The target is a YokE-like PH domain-containing protein from Chitinophaga.

Target sequence: MIQHEIKPSILLSIFKRKGGEGLLTRIIYESNDQTYVNQLALLEPTESALICCRQDESNWVLLTDKRILEQKGAALFSLYFTEMADVTLALRGEQTENGPPKGNFTRLKLKDKQDKEYIISVEAGASFQGLLQVLHYIIGKK

Starting binder: SEIRREVERVLAELSERFPGLFARLPRSAADDVADAAEERYARSGGGIPPAEIIAPILLRFLAMYADDEEEIERLRRDIARLLFS

Every structure and binding outcome here is a computed prediction, with no experimental measurement behind it.

Suppose the binder carries F61Y, E73R and A80R, where Phe61 packs on target Leu89 and Leu91 and the other two sites make no steady contact. Is it predicted to bind more poorly than its parent, the best design so far?

Yes, and it has no reliable pose. A hydroxyl beside two leucines may be unwelcome, though the distant arginines could also contribute.

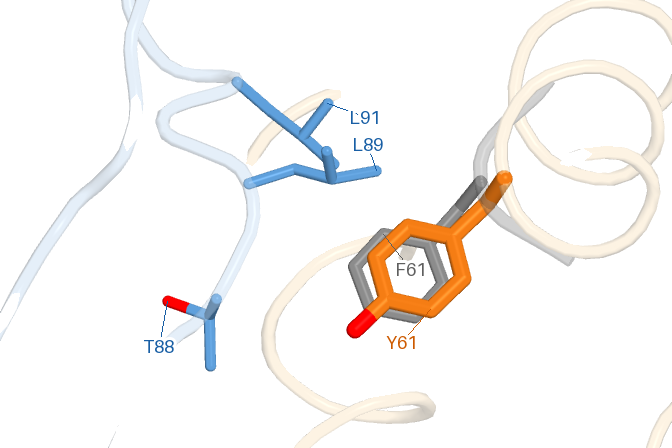
F61Y near target Thr88, Leu89 and Leu91, with the old side chain gray, the new one orange and target residues blue. In every panel, a dashed line is a polar contact in that particular model; the discussion ignores those that don't recur across predictions.

Binder Asp32 hydrogen-bonds to target Thr88 and forms a salt bridge with Lys109, while Phe61 rests on the two leucines. Which word fits the predicted binding of the D32F, F61K mutant: stronger or weaker?

Much weaker, with no dependable placement. Phenylalanine cannot make the aspartate's polar bonds, and lysine brings charge to a greasy patch; either could be responsible.

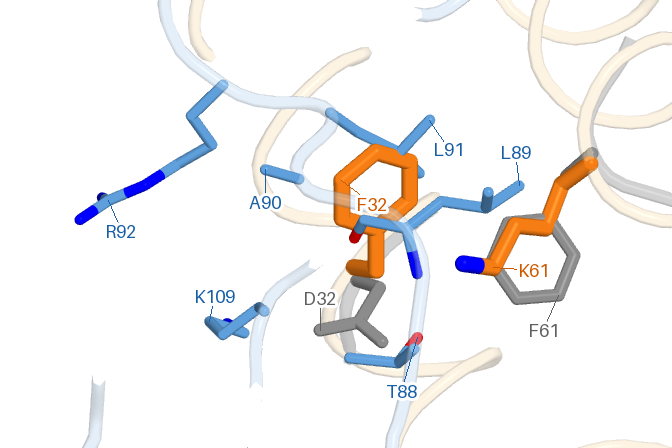
D32F and F61K, overlaid on the parent's pose, with target Thr88, Leu89, Leu91 and Lys109.

Binder Asp35 lies against target Arg92. True or false: D35E is predicted to favor binding?

False; binding is about unchanged, and the parent stays. Glu35 still touches Arg92, as might be expected of another acid. Elsewhere, binder Arg24 gains a backbone hydrogen bond to target His136 while binder Tyr65 loses its hold on that histidine, perhaps an even trade.

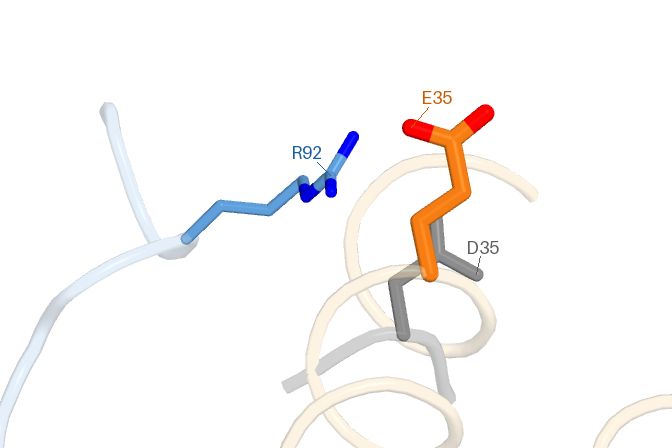
D35E beside target Arg92.

Is the mutant with F61Y alone, altering the ring that meets target Leu89 and Leu91, a weaker or stronger partner in the model?

Weaker, it appears, and its pose is uncertain. The tyrosine thus does harm without the earlier arginines. Its hydroxyl probably sheds water without finding a hydrogen bond to compensate.

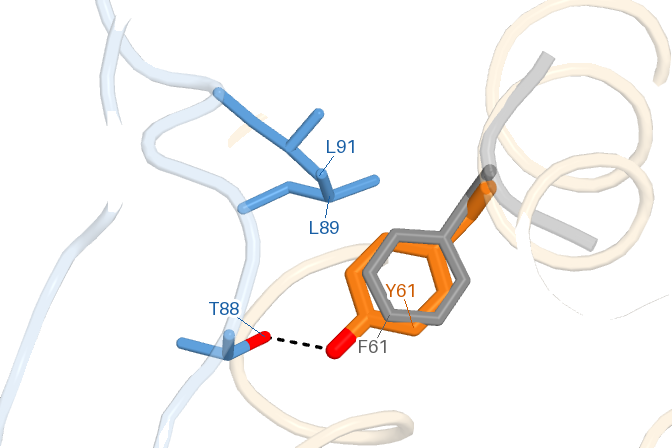
F61Y with target Thr88, Leu89 and Leu91.

Binder Arg24 grazes target His136, and Pro26, in a loop, touches Thr88 and His136. Can the R24Q, P26Y mutant be expected to out-bind the parent?

No, it ties and is not kept. Gln24 hydrogen-bonds to target Gln133, and Tyr26 packs on Thr88. Those contacts may be offset by the loss of binder Asp32's bonds to Thr88 and Lys109 and binder Tyr65's bond to His136.

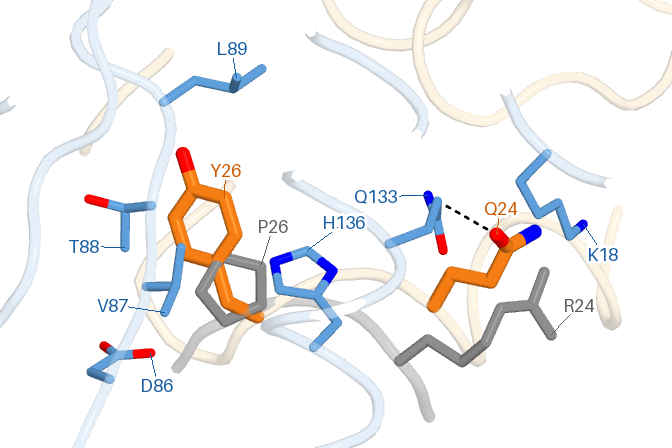
R24Q and P26Y with target Thr88, Gln133 and His136.

Suppose E39A replaces the glutamate that hydrogen-bonds to the backbone of target Gly93, and F61W replaces the ring against Leu89 and Leu91. Would predicted binding suffer?

Yes, severely, and no convincing complex emerges. Alanine cannot make that hydrogen bond, and tryptophan may be too bulky for the leucine patch. Their separate costs are unknown.

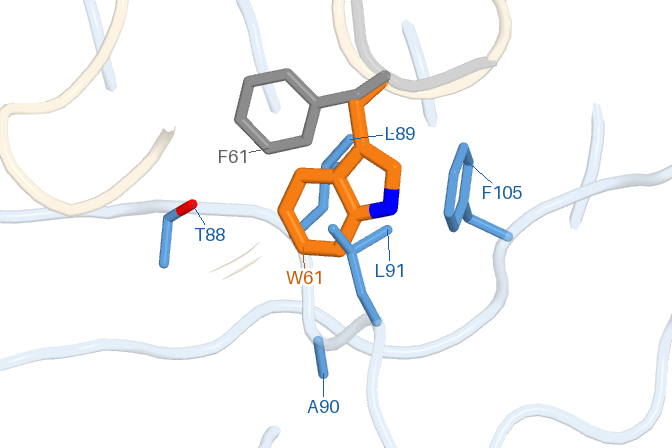
F61W, overlaid on the parent's pose, with target Leu89, Leu91 and Phe105.

Binder Val33 only brushes target Leu91, whereas Tyr65 packs on Leu132 and His136 and hydrogen-bonds to the latter. With V33R and Y65E, is modelled binding stronger or weaker?

Far weaker, without a trustworthy pose. Both mutations put charge near target leucines, and Y65E also removes a ring from the target's helix, any of which might explain the drop.

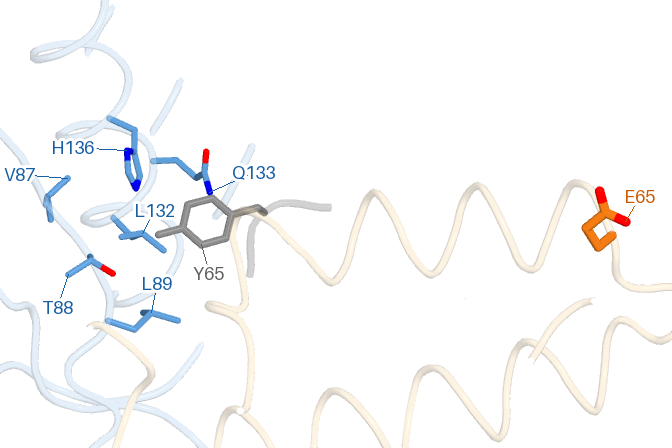
Y65E, overlaid on the parent's pose, with target Leu132, Gln133 and His136.

R24E reverses a charge at the edge of target His136, and D32L replaces the aspartate bonded to Thr88 and Lys109. True or false: together they favor binding in the prediction?

False; they strongly disfavor it, leaving the binder's position unresolved. Like phenylalanine, leucine offers Thr88 no hydrogen bond, a plausible cause, although R24E may share the blame.

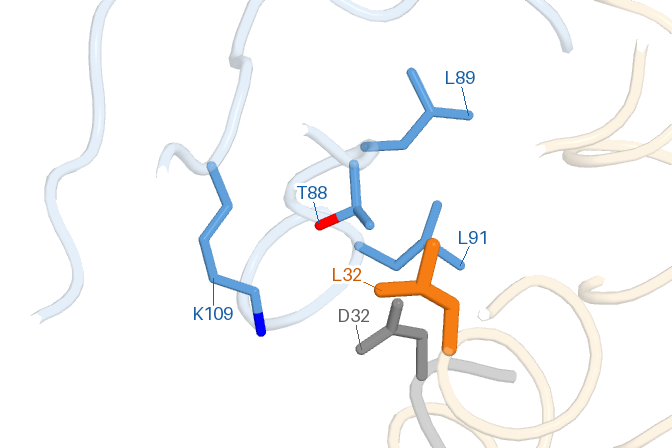
D32L with target Thr88, Leu89, Leu91 and Lys109.

Binder Asp35 touches target Arg92, and Arg60 lies on Phe105. Is the D35L, R60Y mutant a weaker or stronger predicted partner?

Weaker, it seems, with no settled pose. Leucine removes a negative charge near the target's arginine, and tyrosine may not reproduce the way a flexible, positive side chain fits against Phe105.

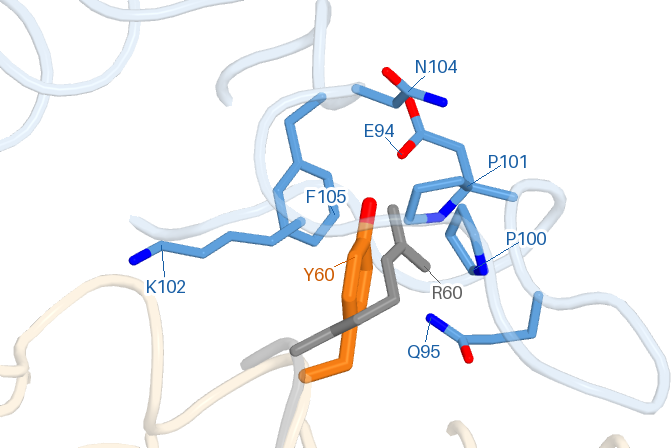
R60Y with target Glu94, Gln95, Pro101 and Phe105.

Asp67, in a binder loop, forms a salt bridge with target Lys18. Can the D67E mutant out-bind the parent in the model?

Yes, it can, and it becomes the parent. Glu67 makes no steady contact with the target, so the salt bridge appears dispensable. The contacts do not explain the gain.

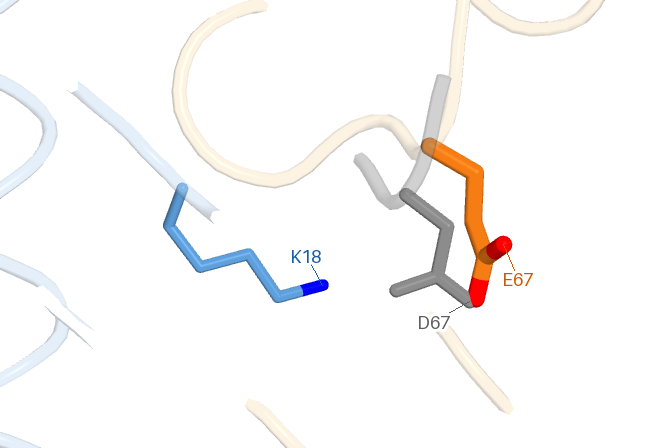
D67E and target Lys18.

Suppose the binder takes D32S, R43E and A63S. Asp32 bonds to target Thr88 and Lys109, Arg43 skims Gln95, and Ala63 lightly touches Pro101 and Lys102. Would it be a poorer binder by prediction?

Yes, a poorer one, whose placement is doubtful. Serine at 32 could still hydrogen-bond but offers little packing surface. The charge reversal at 43 or the added polarity at 63 could matter just as much.

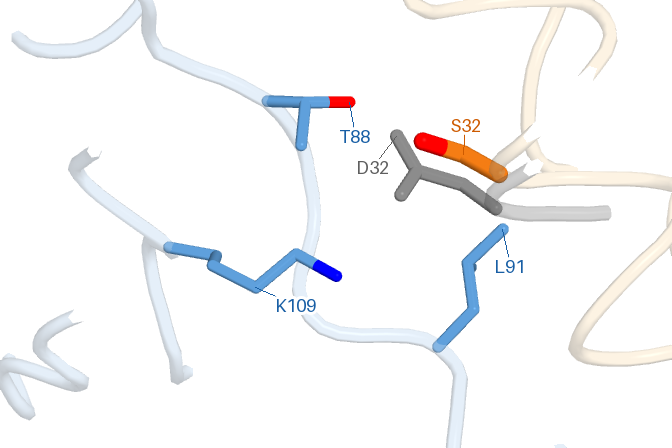
D32S with target Thr88, Leu91 and Lys109.

Binder Arg24 has only glancing contact with target His136, while Ala36 packs on Leu91. Which describes computed binding after R24L and A36H: stronger or weaker?

Weaker by a wide margin, with no credible pose. Histidine may crowd the spot where alanine fits against the target's loop, though R24L is not tested separately.

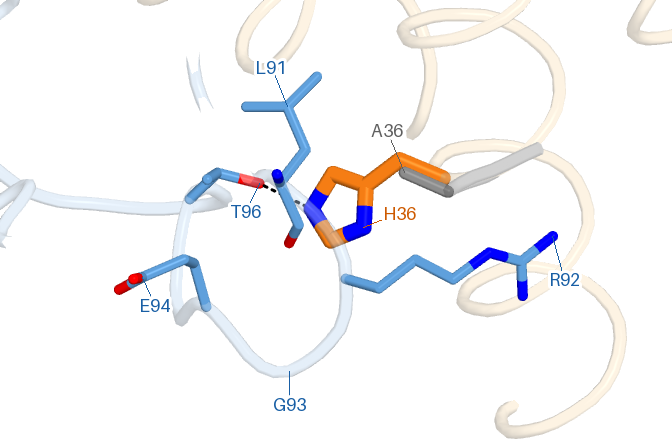
A36H with target Leu91, Arg92 and Gly93.

In the parent, Asp35 touches target Arg92, and Glu39 both forms a salt bridge with it and hydrogen-bonds to the Gly93 backbone. True or false: D35S with E39R is expected to help binding?

False; it hurts greatly, and the model finds no firm arrangement. Removing both acids and adding a positive charge beside Arg92 probably turns attraction into repulsion.

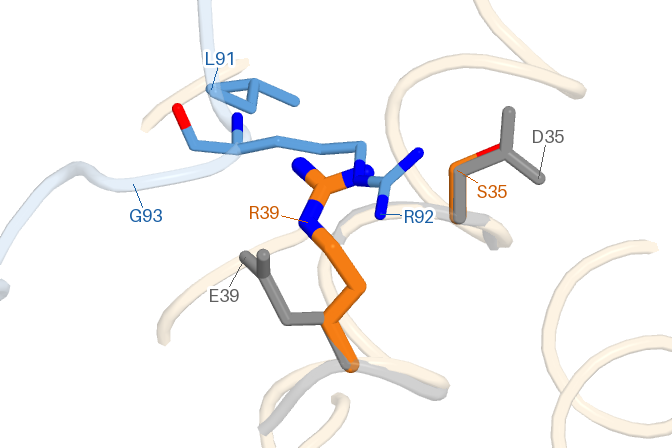
D35S and E39R, overlaid on the parent's pose, with target Leu91, Arg92 and Gly93.

R24G removes the side chain that grazes target His136, and D32T replaces the aspartate that engages Thr88 and Lys109. Is this mutant predicted to be a weaker or stronger partner?

Stronger, it appears, and both mutations are carried forward. Gly24 remains marginal to the interface. Thr32 gives up the salt bridge but keeps the hydrogen bond to Thr88 and now packs on Leu91. Having both a hydroxyl and a methyl may suit this spot where phenylalanine, leucine and serine do not, though none is tested alone.

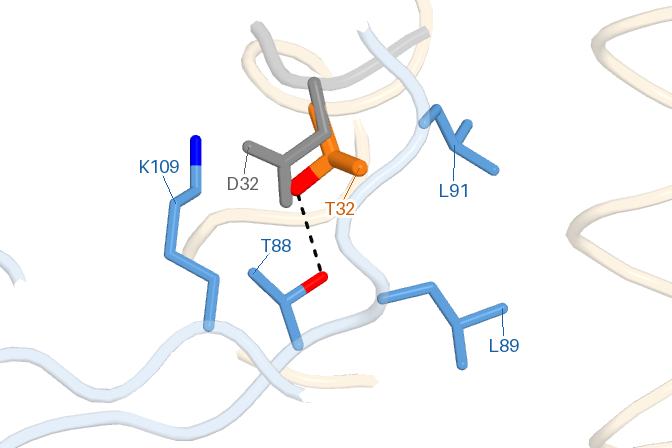
D32T with target Thr88, Leu89, Leu91 and Lys109.

Binder Arg27 and Ala30 make no steady contact, while Met64 packs on target Leu89, Phe105 and Phe128 and bonds through its backbone to Gln129. Can the R27K, A30L, M64V mutant be expected to out-bind the parent?

Yes, and it is the new parent. Lys27 just reaches target Asp86, Leu30 stays off the interface, and Val64 retains only Leu89 and Phe105. A compact side chain may seat better there, but fewer contacts do not readily explain the gain, and no single mutation can take the credit.

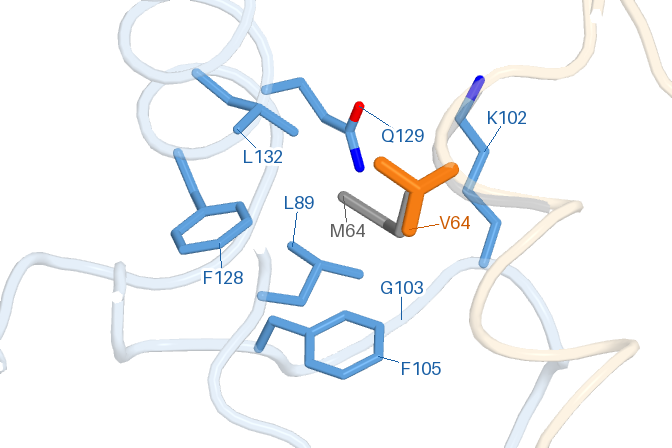
M64V with target Leu89, Phe105, Phe128 and Gln129.

Suppose L59M, R60S and V64L come next. Leu59 touches target Pro101; Arg60 pairs with Glu94, bonds to the Gln95 backbone and lies on Phe105; Val64 meets Leu89 and Phe105. Would modelled binding be poorer?

Yes, much poorer. Met59 lets go of Pro101, and Ser60 merely brushes target Asn98, Gly99 and Phe105. Leu64 adds packing on Leu132 and a backbone bond to Gln129, but binder Glu39 loses its salt bridge to Arg92 and Phe61 loses Leu91. Removing Arg60's several interactions is a likely contributor.

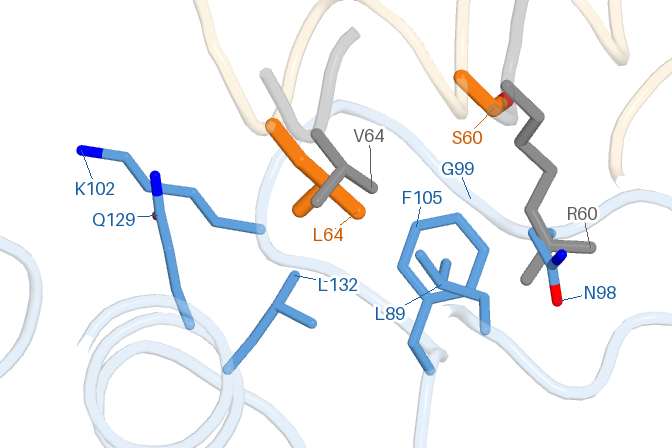
R60S and V64L with target Leu89, Asn98, Gly99, Phe105 and Leu132.

Binder Ala36 packs on target Leu91 and Arg92, and Glu69 has no steady partner. With A36P and E69D, is predicted binding stronger or weaker?

Stronger, and both are kept. Pro36 holds the same contacts, and Asp69 makes none that persist. Binder Lys27 and Ser28 gain backbone hydrogen bonds with the target strand at Ala85 and Asp86, while binder Glu39 releases Arg92 and Gly93. Proline, compact but awkward within a helix, may reshape this segment and bring the preceding loop to the strand, though its effect is not isolated.

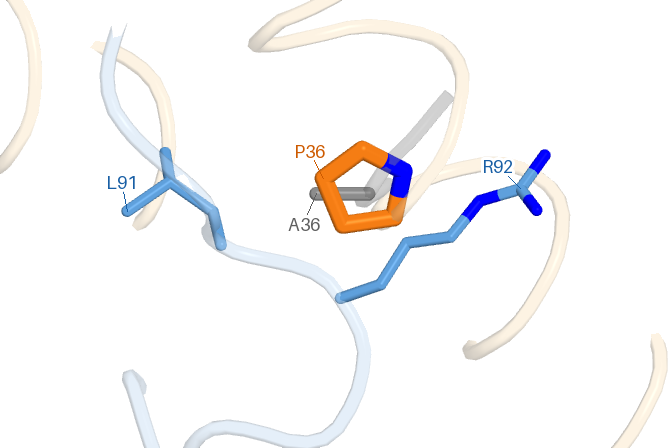
A36P with target Leu91 and Arg92.

That mutant is the best overall, with a confidently modelled interface and far better predicted binding than the start. It carries R24G, R27K, A30L, D32T, A36P, M64V, D67E and E69D.

Final binder: SEIRREVERVLAELSERFPGLFAGLPKSALDTVADPAEERYARSGGGIPPAEIIAPILLRFLAVYAEDDEEIERLRRDIARLLFS

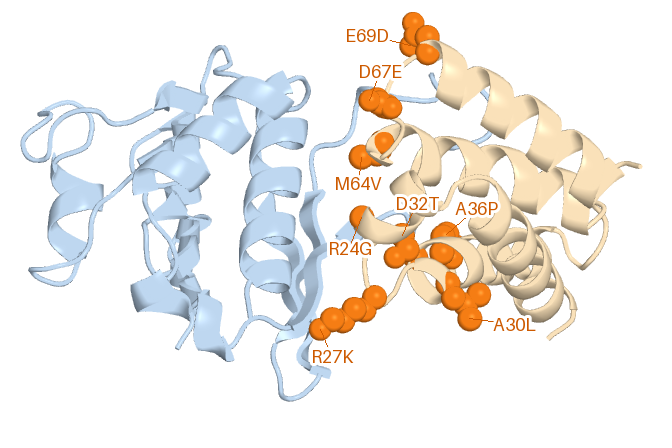
The final complex, with the target pale blue, the binder pale orange and side chains that differ from the start as orange spheres.

What, then, does this target want from a binder?

The predictions favor nonpolar cover for target Leu89, Leu91 and Phe105, supplied by phenylalanine at binder position 61 and compact residues such as valine at 64 and proline at 36. Around that center, they favor threonine at 32 to bond with target Thr88, arginine at 60 to reach Glu94 and Phe105, and tyrosine at 65 against Leu132 and His136. The binder loop at 26 to 28 adds packing and hydrogen bonds along the target strand from Ala85 to Thr88. The starting salt bridges to target Lys18 and Lys109 appear expendable.

The clearest thing to avoid is tyrosine at 61. On the less certain evidence of combined mutations, the predictions also disfavor charge at 33, 61 or 65, greater bulk at 36 or 61, a purely hydrophobic residue at 32, loss of Arg60, and positive charge facing target Arg92.